Engineer: What surface does the binder cover?

Analyst: A stretch of helices, loops and strands on a riboflavin biosynthesis protein, mixing hydrophobic patches with charged side chains. All structures and changes in binding here are predictions, not measurements.

Engineer: The target sequence is MLIVDRLEPVPDRLRRAVISIGNFDGVHLGHVALLDRLIRMARRLDAPAVALTFDPHPIALLRPDQAPPPLTWTGRKVELMRRAGADEVVVFKTGPWLLGLTAREFFDRVIREQFQAVGIVEGPTFGFGRDRAGTVETLDDWCAEAGLHFEIAPPADRDGRIVSSTRIRHALLDGKADEAAALLGRPHRLRGTVVRGAGRGRAIGVPTANLGGIDTLIPADGVYAGVSFLDDGEGPIPSAVHIGPNATFGAEIRTVEVHLLDFEADLYGRGLELDVLARLRPTETFAGLEPLLAQMRIDVSRAREVIASAAAQGRPAD

The starting binder is MSYLDRILSDERFREHRRQTEETWEEVERLAEEGPDIDKELLKEIRNSIQDDDTLDEFLDYLRNRR

This is the structural model for those sequences.
């Protein structure tokens, strides 16, 4: 990925590009459809297809304790867009150098000078520049003046509703990981580092990896079927996942505990990525160890069925 | 009628733009009804709201802080 933090020309290989600008959080089916149009225009014009995105989110920059977690971390967002066929993804480092530009300055200095763009693809509600003075109408006029190609992509639709990050977030927060996956075109993915937990799972014969440092939206509490990938490239590993509240008073820490099926290794300190496939059940409390273990055996059996069904339908994105 | 006029008159495009307008109206109402800091925050981030996903995230922020 290319990170840009100033108004300097991009490398020669990215000049005279067809560009599309957006947050692209989640790289959901709506984003993929937009990227398909970007790629088709780029092919017609014999130009690179370049997506422009932002990091960090503006709320995170100005009010870091109030920003919602993203659906995708930046590295994965870039990877997913390249897999969708973008020749490159440029990440704008959000800051005053960018946020202070008027619509005309953004068009002249970023689109025309920095990228020397030959084409632009955007959605019908795209806005840009200071006070969002730039609109698709403004862009159409200025592209015509400058000889740039401009296309407006229609919104993507699923089940009679527009595909959006909000719809995906609500599905995840309702525990509907399978519905979120349908809108994303792939399972929602978490990442973290395996940290020490209470050790309870190992003591009762069910080893678990506790994930710390998760930087994307954590789905609703519950037990989930999932697939894990380790930082040494090992995976897919079938998993049963417990998402629950941390009982520590005074700190809002959610726990994500991953049981790697048929897998034994010391994972402390390792990186782990987790595809969340479907919620098997909400969280429950148990009267003792035996009811807990009985339910865990059911959870594992159910997780295997869900994971096997997902594998038969295609490979999960890695 | 220009190319742009034809495209933006299509019902899918018009409905999407109308929904975005309604979202902006709600964002402005919630910021105005809330503490002055919400109004100041909106002014600060308006320049960065380039797409619907960013707008929706700010709407969720305004709703969830209450």
């Amino acid at each position: 990925m290319l990170i840009v933090d100033r108004l300097e020309p991009v490398p020669d290989r990215l000049r005279r590009a067809v560009i599309s600008i957006g947050n692209f959080d989640g790289v959901h089916l709506g984003h993929v459809a937009l990227l398909d149009r970007l790629i088709r225009m780029a092919r017609r014009l014999d130009a690179p297809a370049v997506a422009l995105t932002f990091d960090p989110h503006p709320i995170a920059l100005l009010r870091p304790d109030q920003a919602p977690p993203p659906l995708t971390w930046t590295g994965r967002k870039v990877e997913l867009m390249r897999r969708a066929g973008a020749d490159e993804v440029v990440v704008f480092k959000t800051g005053p150098w960018l946020l202070g530009l008027t619509a005309r300055e953004f068009f002249d200095r970023v689109i025309r000078e920095q990228f020397q763009a030959v084409g632009i693809v955007e959605g019908p509600t795209f806005g840009f520049g200071r006070d969002r003075a730039g609109t698709v109408e403004t862009l159409d006029d200025w592209c015509a003046e400058a000889g740039l190609h401009f296309e407006i992509a229609p919104p993507a639709d699923r089940d009679g509703r527009i595909v959006s990050s909000t719809r995906i977030r609500h599905a995840l927060l309702d525990g509907k990981a399978d519905e979120a996956a349908a809108l994303l075109g792939r399972p929602h993915r978490l990442r973290g580092t395996v940290v020490r937990g209470a050790g309870r799972g190992r003591a009762i014969g069910v080893p678990t990896a506790n994930l710390g440092g998760i930087d994307t939206l954590i789905p609703a509490d519950g037990v989930y079927a999932g697939v894990s990938f380790l930082d040494d490239g090992e995976g897919p590993i079938p998993s049963a996942v417990h998402i629950g509240p941390n009982a520590t008073f005074g700190a809002e820490i959610r726990t994500v505990e991953v049981h790697l099926l048929d897998f034994e290794a010391d994972l402390y300190g390792r990186g782990l990525e987790l595809d969340v496939l479907a919620r098997l059940r909400p969280t429950e409390t148990f009267a003792g160890l035996e009811p807990l273990l009985a339910q865990m055996r059911i959870d594992v059996s159910r997780a295997r069925e869900v994971i096997a069904s997902a594998a038969a339908q295609g490979r999960p994105a890695d | 009628m220009s190319y742009l006029d034809r495209i933006l008159s299509d019902e899918r495009f018009r409905e999407h733009r109308r929904q975005t307008e309604e979202t902006w109206e709600e964002v402005e109402r919630l910021a105005e009804e809330g503490p002055d800091i919400d109004k100041e925050l909106l002014k600060e981030i308006r320049n960065s709201i380039q797409d619907d996903d960013t707008l929706d995230e700010f709407l969720d922020y305004l709703r969830n802080r209450r």

The best design so far is our reference. What does H16Y/R17I/E44R do?

Analyst: It scores below the start. Binder Tyr16 keeps the histidine's contacts, but Ile17 loses a salt bridge to target Glu137 and a hydrogen bond to Pro124's backbone. Binder Arg44 gives up the bridge to target Arg63. Either polar loss could matter.

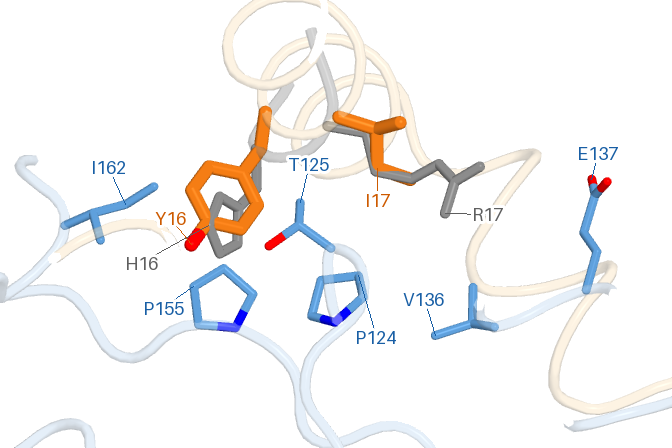
H16Y and R17I near target Pro124, Thr125 and Glu137, with old side chains gray, new ones orange and target residues blue. Only one of the repeated predictions is pictured each time, with dashes for its possible hydrogen bonds; the text counts only contacts that most of the models share.

Engineer: And E44L alone?

Analyst: Predicted binding improves, making this the reference. In the binder's third helix, Leu44 trades the Arg63 salt bridge for packing against target Leu61 and Leu62. Covering those hydrophobic side chains seems worth more than the charge pair.

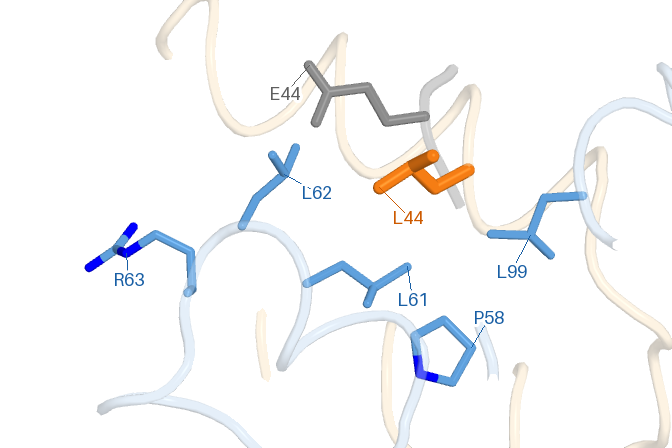
E44L beside target Leu61, Leu62 and Arg63.

Engineer: What about F13H?

Analyst: Predicted binding is essentially unchanged, so the reference stays. In the binder's second helix, His13 still meets target Pro124, Pro154 and Pro155 but leaves Ile152 and Ala153. Those two contacts appear dispensable.

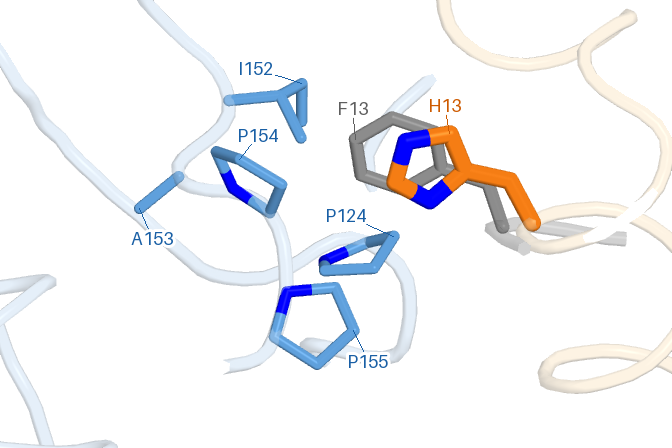
F13H near target Pro124, Ile152 and Pro155.

Engineer: How does F13V/R46K fare?

Analyst: It scores above the reference and replaces it. The smaller binder Val13 touches only target Pro124. Binder Lys46 keeps the backbone hydrogen bond to target Arg132 and adds packing on Asp131. Elsewhere, binder Leu8 reaches target Val136, and binder Ile37 reaches target Leu62. The fit may be better overall, but neither edit can be credited alone.

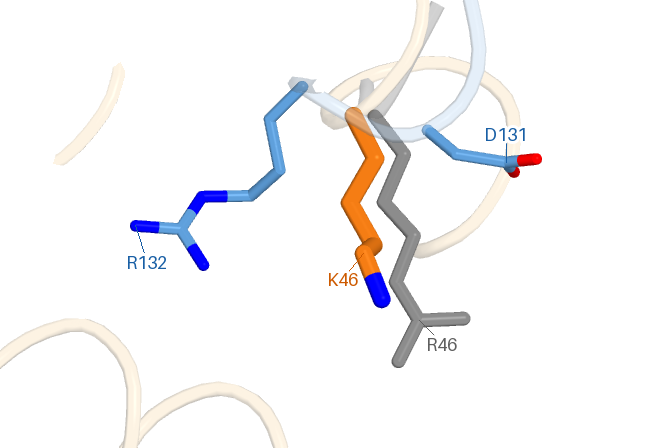
R46K beside target Asp131 and Arg132.

Engineer: What happens with H16E/I37D/S48Q?

Analyst: It scores far below the reference, and no reliable bound arrangement emerges. Binder His16 previously lay against target Thr125, Pro155 and Ile162, binder Ile37 against Leu62 and Arg63, and binder Ser48 against Pro58. Placing acids on largely nonpolar surfaces may be costly, though without a dependable structure that is speculation.

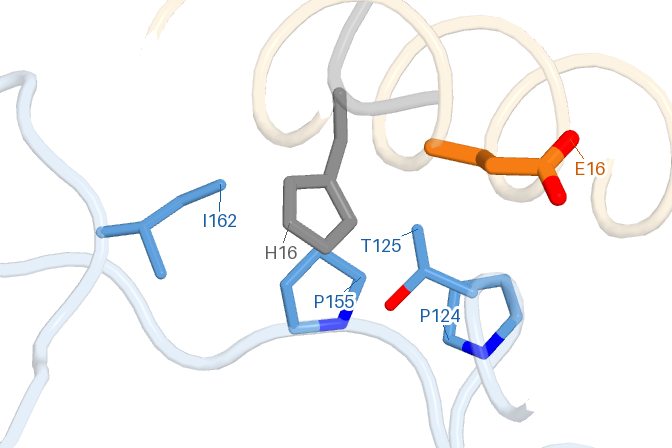
H16E laid onto the earlier design's pose, near target Thr125, Pro155 and Ile162.

Engineer: And I7K/D56P/Y61D?

Analyst: Predicted binding is greatly reduced, and the binder shifts. Its Lys7 still touches target Ile152 but sits near the like charge of Arg37. Binder Pro56 loses target Thr166, while binder Asp61 loses the tyrosine's contacts with Ile59, Arg63 and Gln66. Proline may also distort the binder's fourth helix.

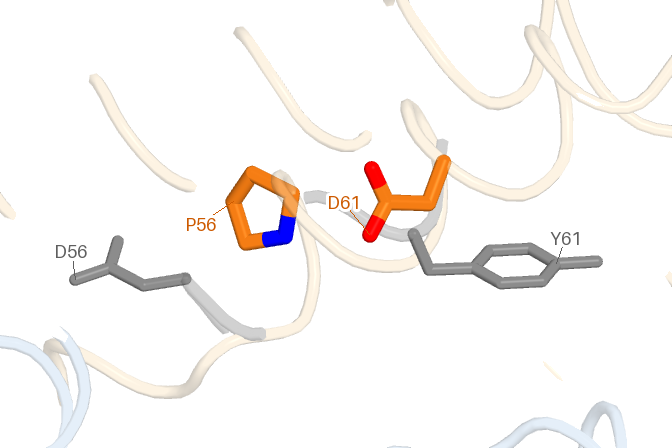
Y61D and D56P with the old binder laid onto the new pose, and no target residue close enough to draw.

Engineer: What does D36E/L41A/D52S give?

Analyst: This is expected to be a stronger binder, and it becomes the reference. Binder position 36 has no stable target contact either way. Binder Ala41 only grazes target Ile59 and Leu62, while the neighbouring Leu44 and Ile45 gain packing on target Pro58 and Ile59. Binder Ser52 packs against target Thr125 and hydrogen-bonds to it through the backbone. The smaller side chains may allow closer seating, but their effects aren't separable.

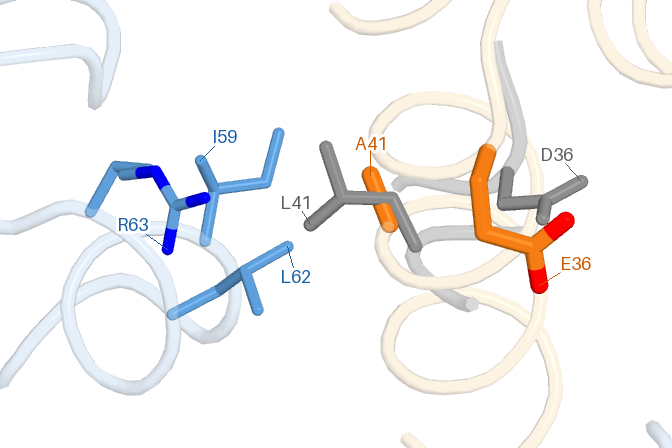
L41A and D36E with target Ile59, Leu62 and Arg63.

Engineer: How about H16N/N47M/E57Q?

Analyst: It scores below the reference, with the binder repositioned. Its Asn16 retains only target Ile162. Binder Met47 finds target Leu98 and Phe106 but drops the hydrogen bond to Asp131's backbone. Neutral binder Gln57 avoids the like charge of target Asp25, yet forfeits the Arg169 salt bridge. The new packing apparently fails to offset these losses.

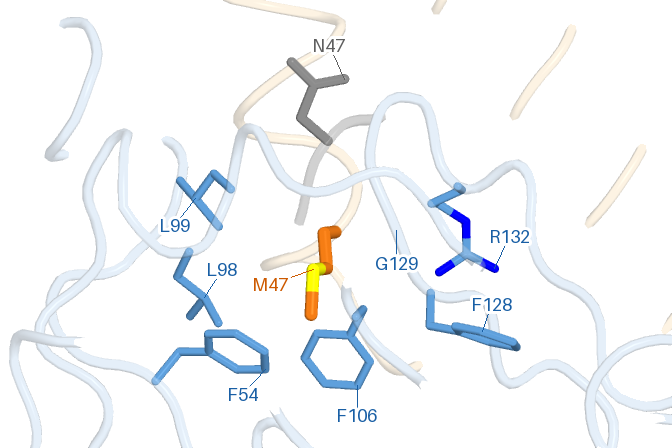
N47M among target Leu98, Phe106 and Gly129.

Engineer: And K46L/I49Y/D53N?

Analyst: A much weaker binder is expected. Binder Leu46 keeps most of the lysine's contacts. In the binder's loop, Ile49 sat among target Ile21, Phe54, Phe106, Phe126 and Phe128. Tyrosine, perhaps too bulky, loses Ile21, Phe126 and a backbone hydrogen bond to Asn23. Binder Asn53 also loses hydrogen bonds to target His28 and His31, which may prefer an acid.

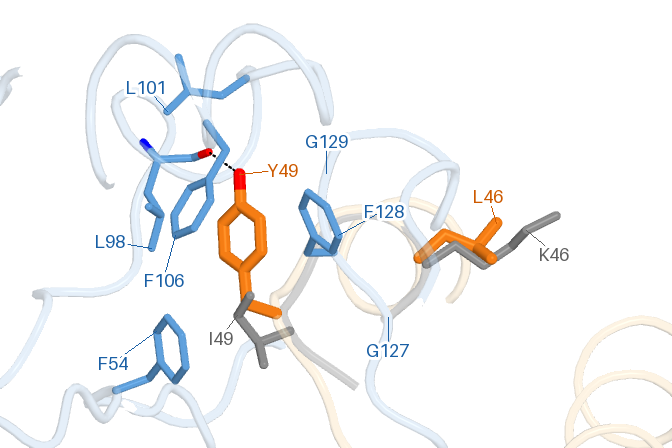
I49Y and K46L, with target Phe54, Phe106 and Phe128.

Engineer: What comes of H16M/N47Q?

Analyst: Predicted binding falls sharply. Binder Met16 keeps the histidine's partners and adds target Pro124. The longer binder Gln47 retains target Leu99 but loses Arg130 and the bond to Asp131's backbone. These modest changes don't readily explain so large a drop.

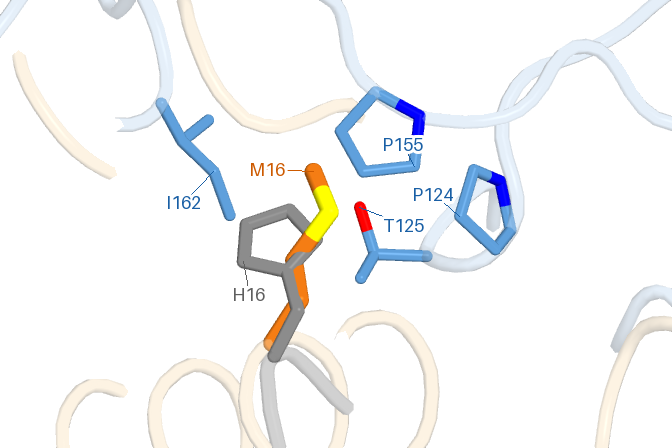
H16M against target Pro124, Thr125, Pro155 and Ile162.

Engineer: And L4I/T54S/Y61F?

Analyst: That scores below the reference. In the binder's first helix, Ile4 exchanges target Glu137 for Phe150. Binder Ser54 loses the threonine's hydrogen bond to target Asn23, and binder Phe61 leaves target Gln66 and Pro68 for Leu62. Even conservative edits rearrange contacts, and any of these could contribute.

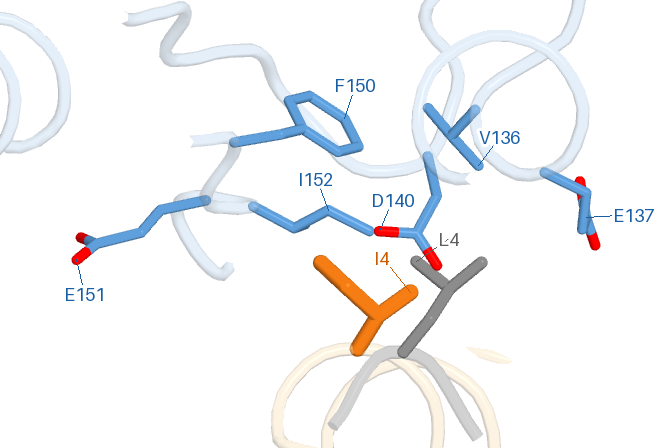
L4I near target Glu137, Phe150 and Ile152.

Engineer: What about E40R/A41D/N47Q?

Analyst: Predicted binding is reduced. Binder Arg40 loses contact with target Leu62, and binder Asp41 puts a charge against that leucine, probably a poor match. Here binder Gln47 keeps the bond to target Asp131's backbone, so glutamine doesn't necessarily break it.

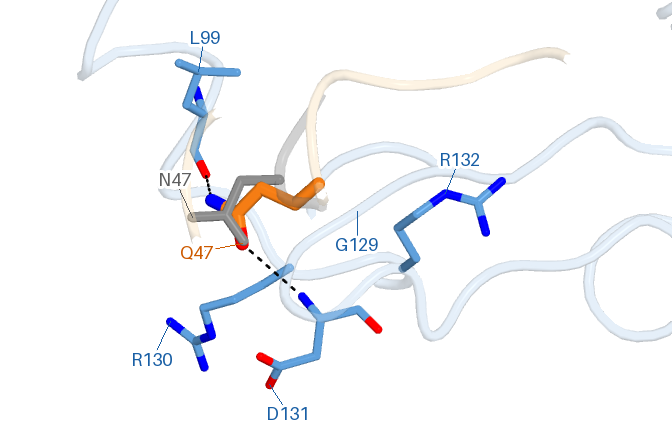
N47Q near target Leu99, Arg130 and Asp131.

Engineer: How does E57W/Y61F compare?

Analyst: It is expected to bind more weakly. Binder Trp57 packs against target His57, Ile59, Pro68 and Arg169, but loses the hydrogen bond to His57 and the salt bridge to Arg169. Binder Phe61 again leaves target Pro68. Aromatic bulk may be a poor substitute for those polar links.

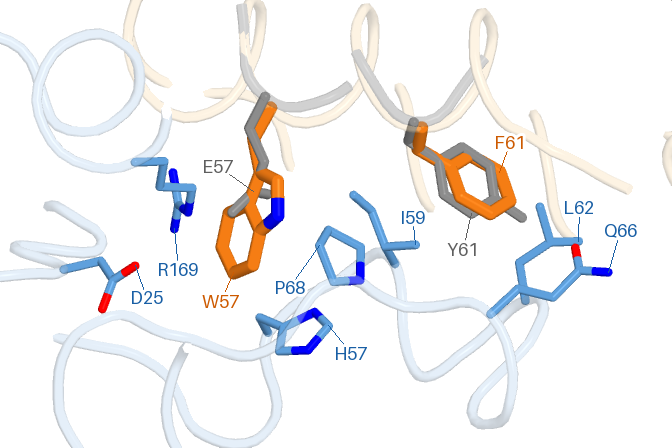
E57W and Y61F near target His57, Ile59, Pro68 and Arg169.

Engineer: And L4D/L8F/E57F?

Analyst: It scores far below the reference. Binder Asp4 loses the leucine's packing on target Glu137, Asp140 and Ile152, plausibly repelled by the two acids. Binder Phe8 keeps its predecessor's partners, while Phe57, like tryptophan, packs without bridging to target Arg169.

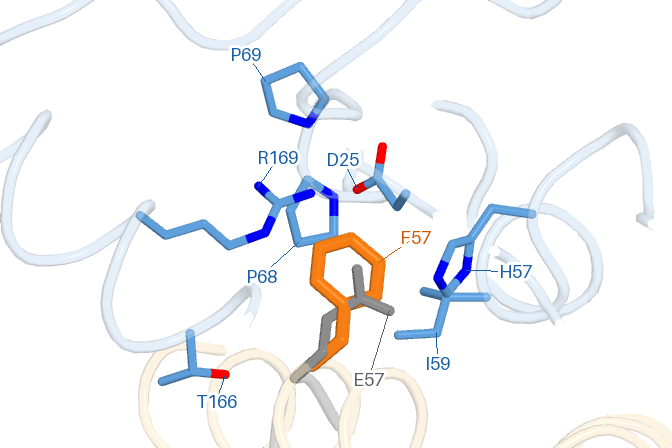
E57F near target His57, Pro68 and Arg169.

Engineer: Which design is best overall?

Analyst: The one combining E44L, F13V/R46K and D36E/L41A/D52S. It scores far above the start, with a confidently predicted interface.

Its sequence is MSYLDRILSDERVREHRRQTEETWEEVERLAEEGPEIDKEALKLIKNSIQDSDTLDEFLDYLRNRR

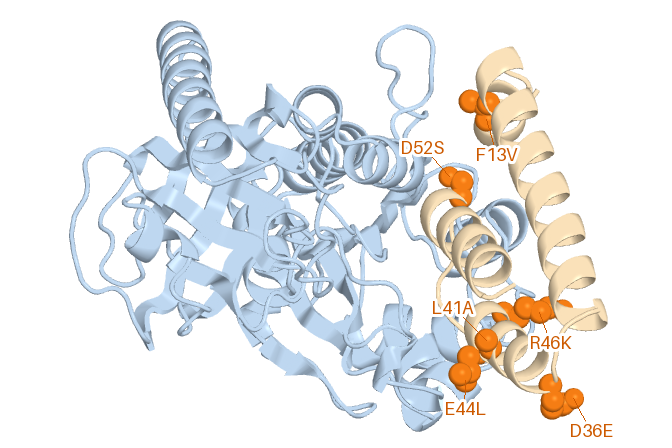
The final complex, with the target pale blue, the binder pale orange and side chains that differ from the start as orange spheres.

Engineer: So what does this target want from a binder?

Analyst: The predictions favor leucine at binder position 44, against the target's Pro58 and Leu62 patch. That is the one gain traced to a single edit, and the rest is inferred from combinations.

The favored designs keep binder Leu4, Ile7 and Leu8 on target Ile152, and binder Ile49 in the phenylalanine-rich pocket. Their polar links run from binder Arg17 to target Glu137, Asn47 to Asp131's backbone, Asp53 to His28 and His31, and Glu57 to Arg169. They also retain binder His16 and Tyr61, while smaller side chains suffice at 13, 41 and 52.

The predictions argue against new charges on hydrophobic patches, proline within the fourth helix, extra bulk at binder position 49, and giving up the acids at 53 and 57.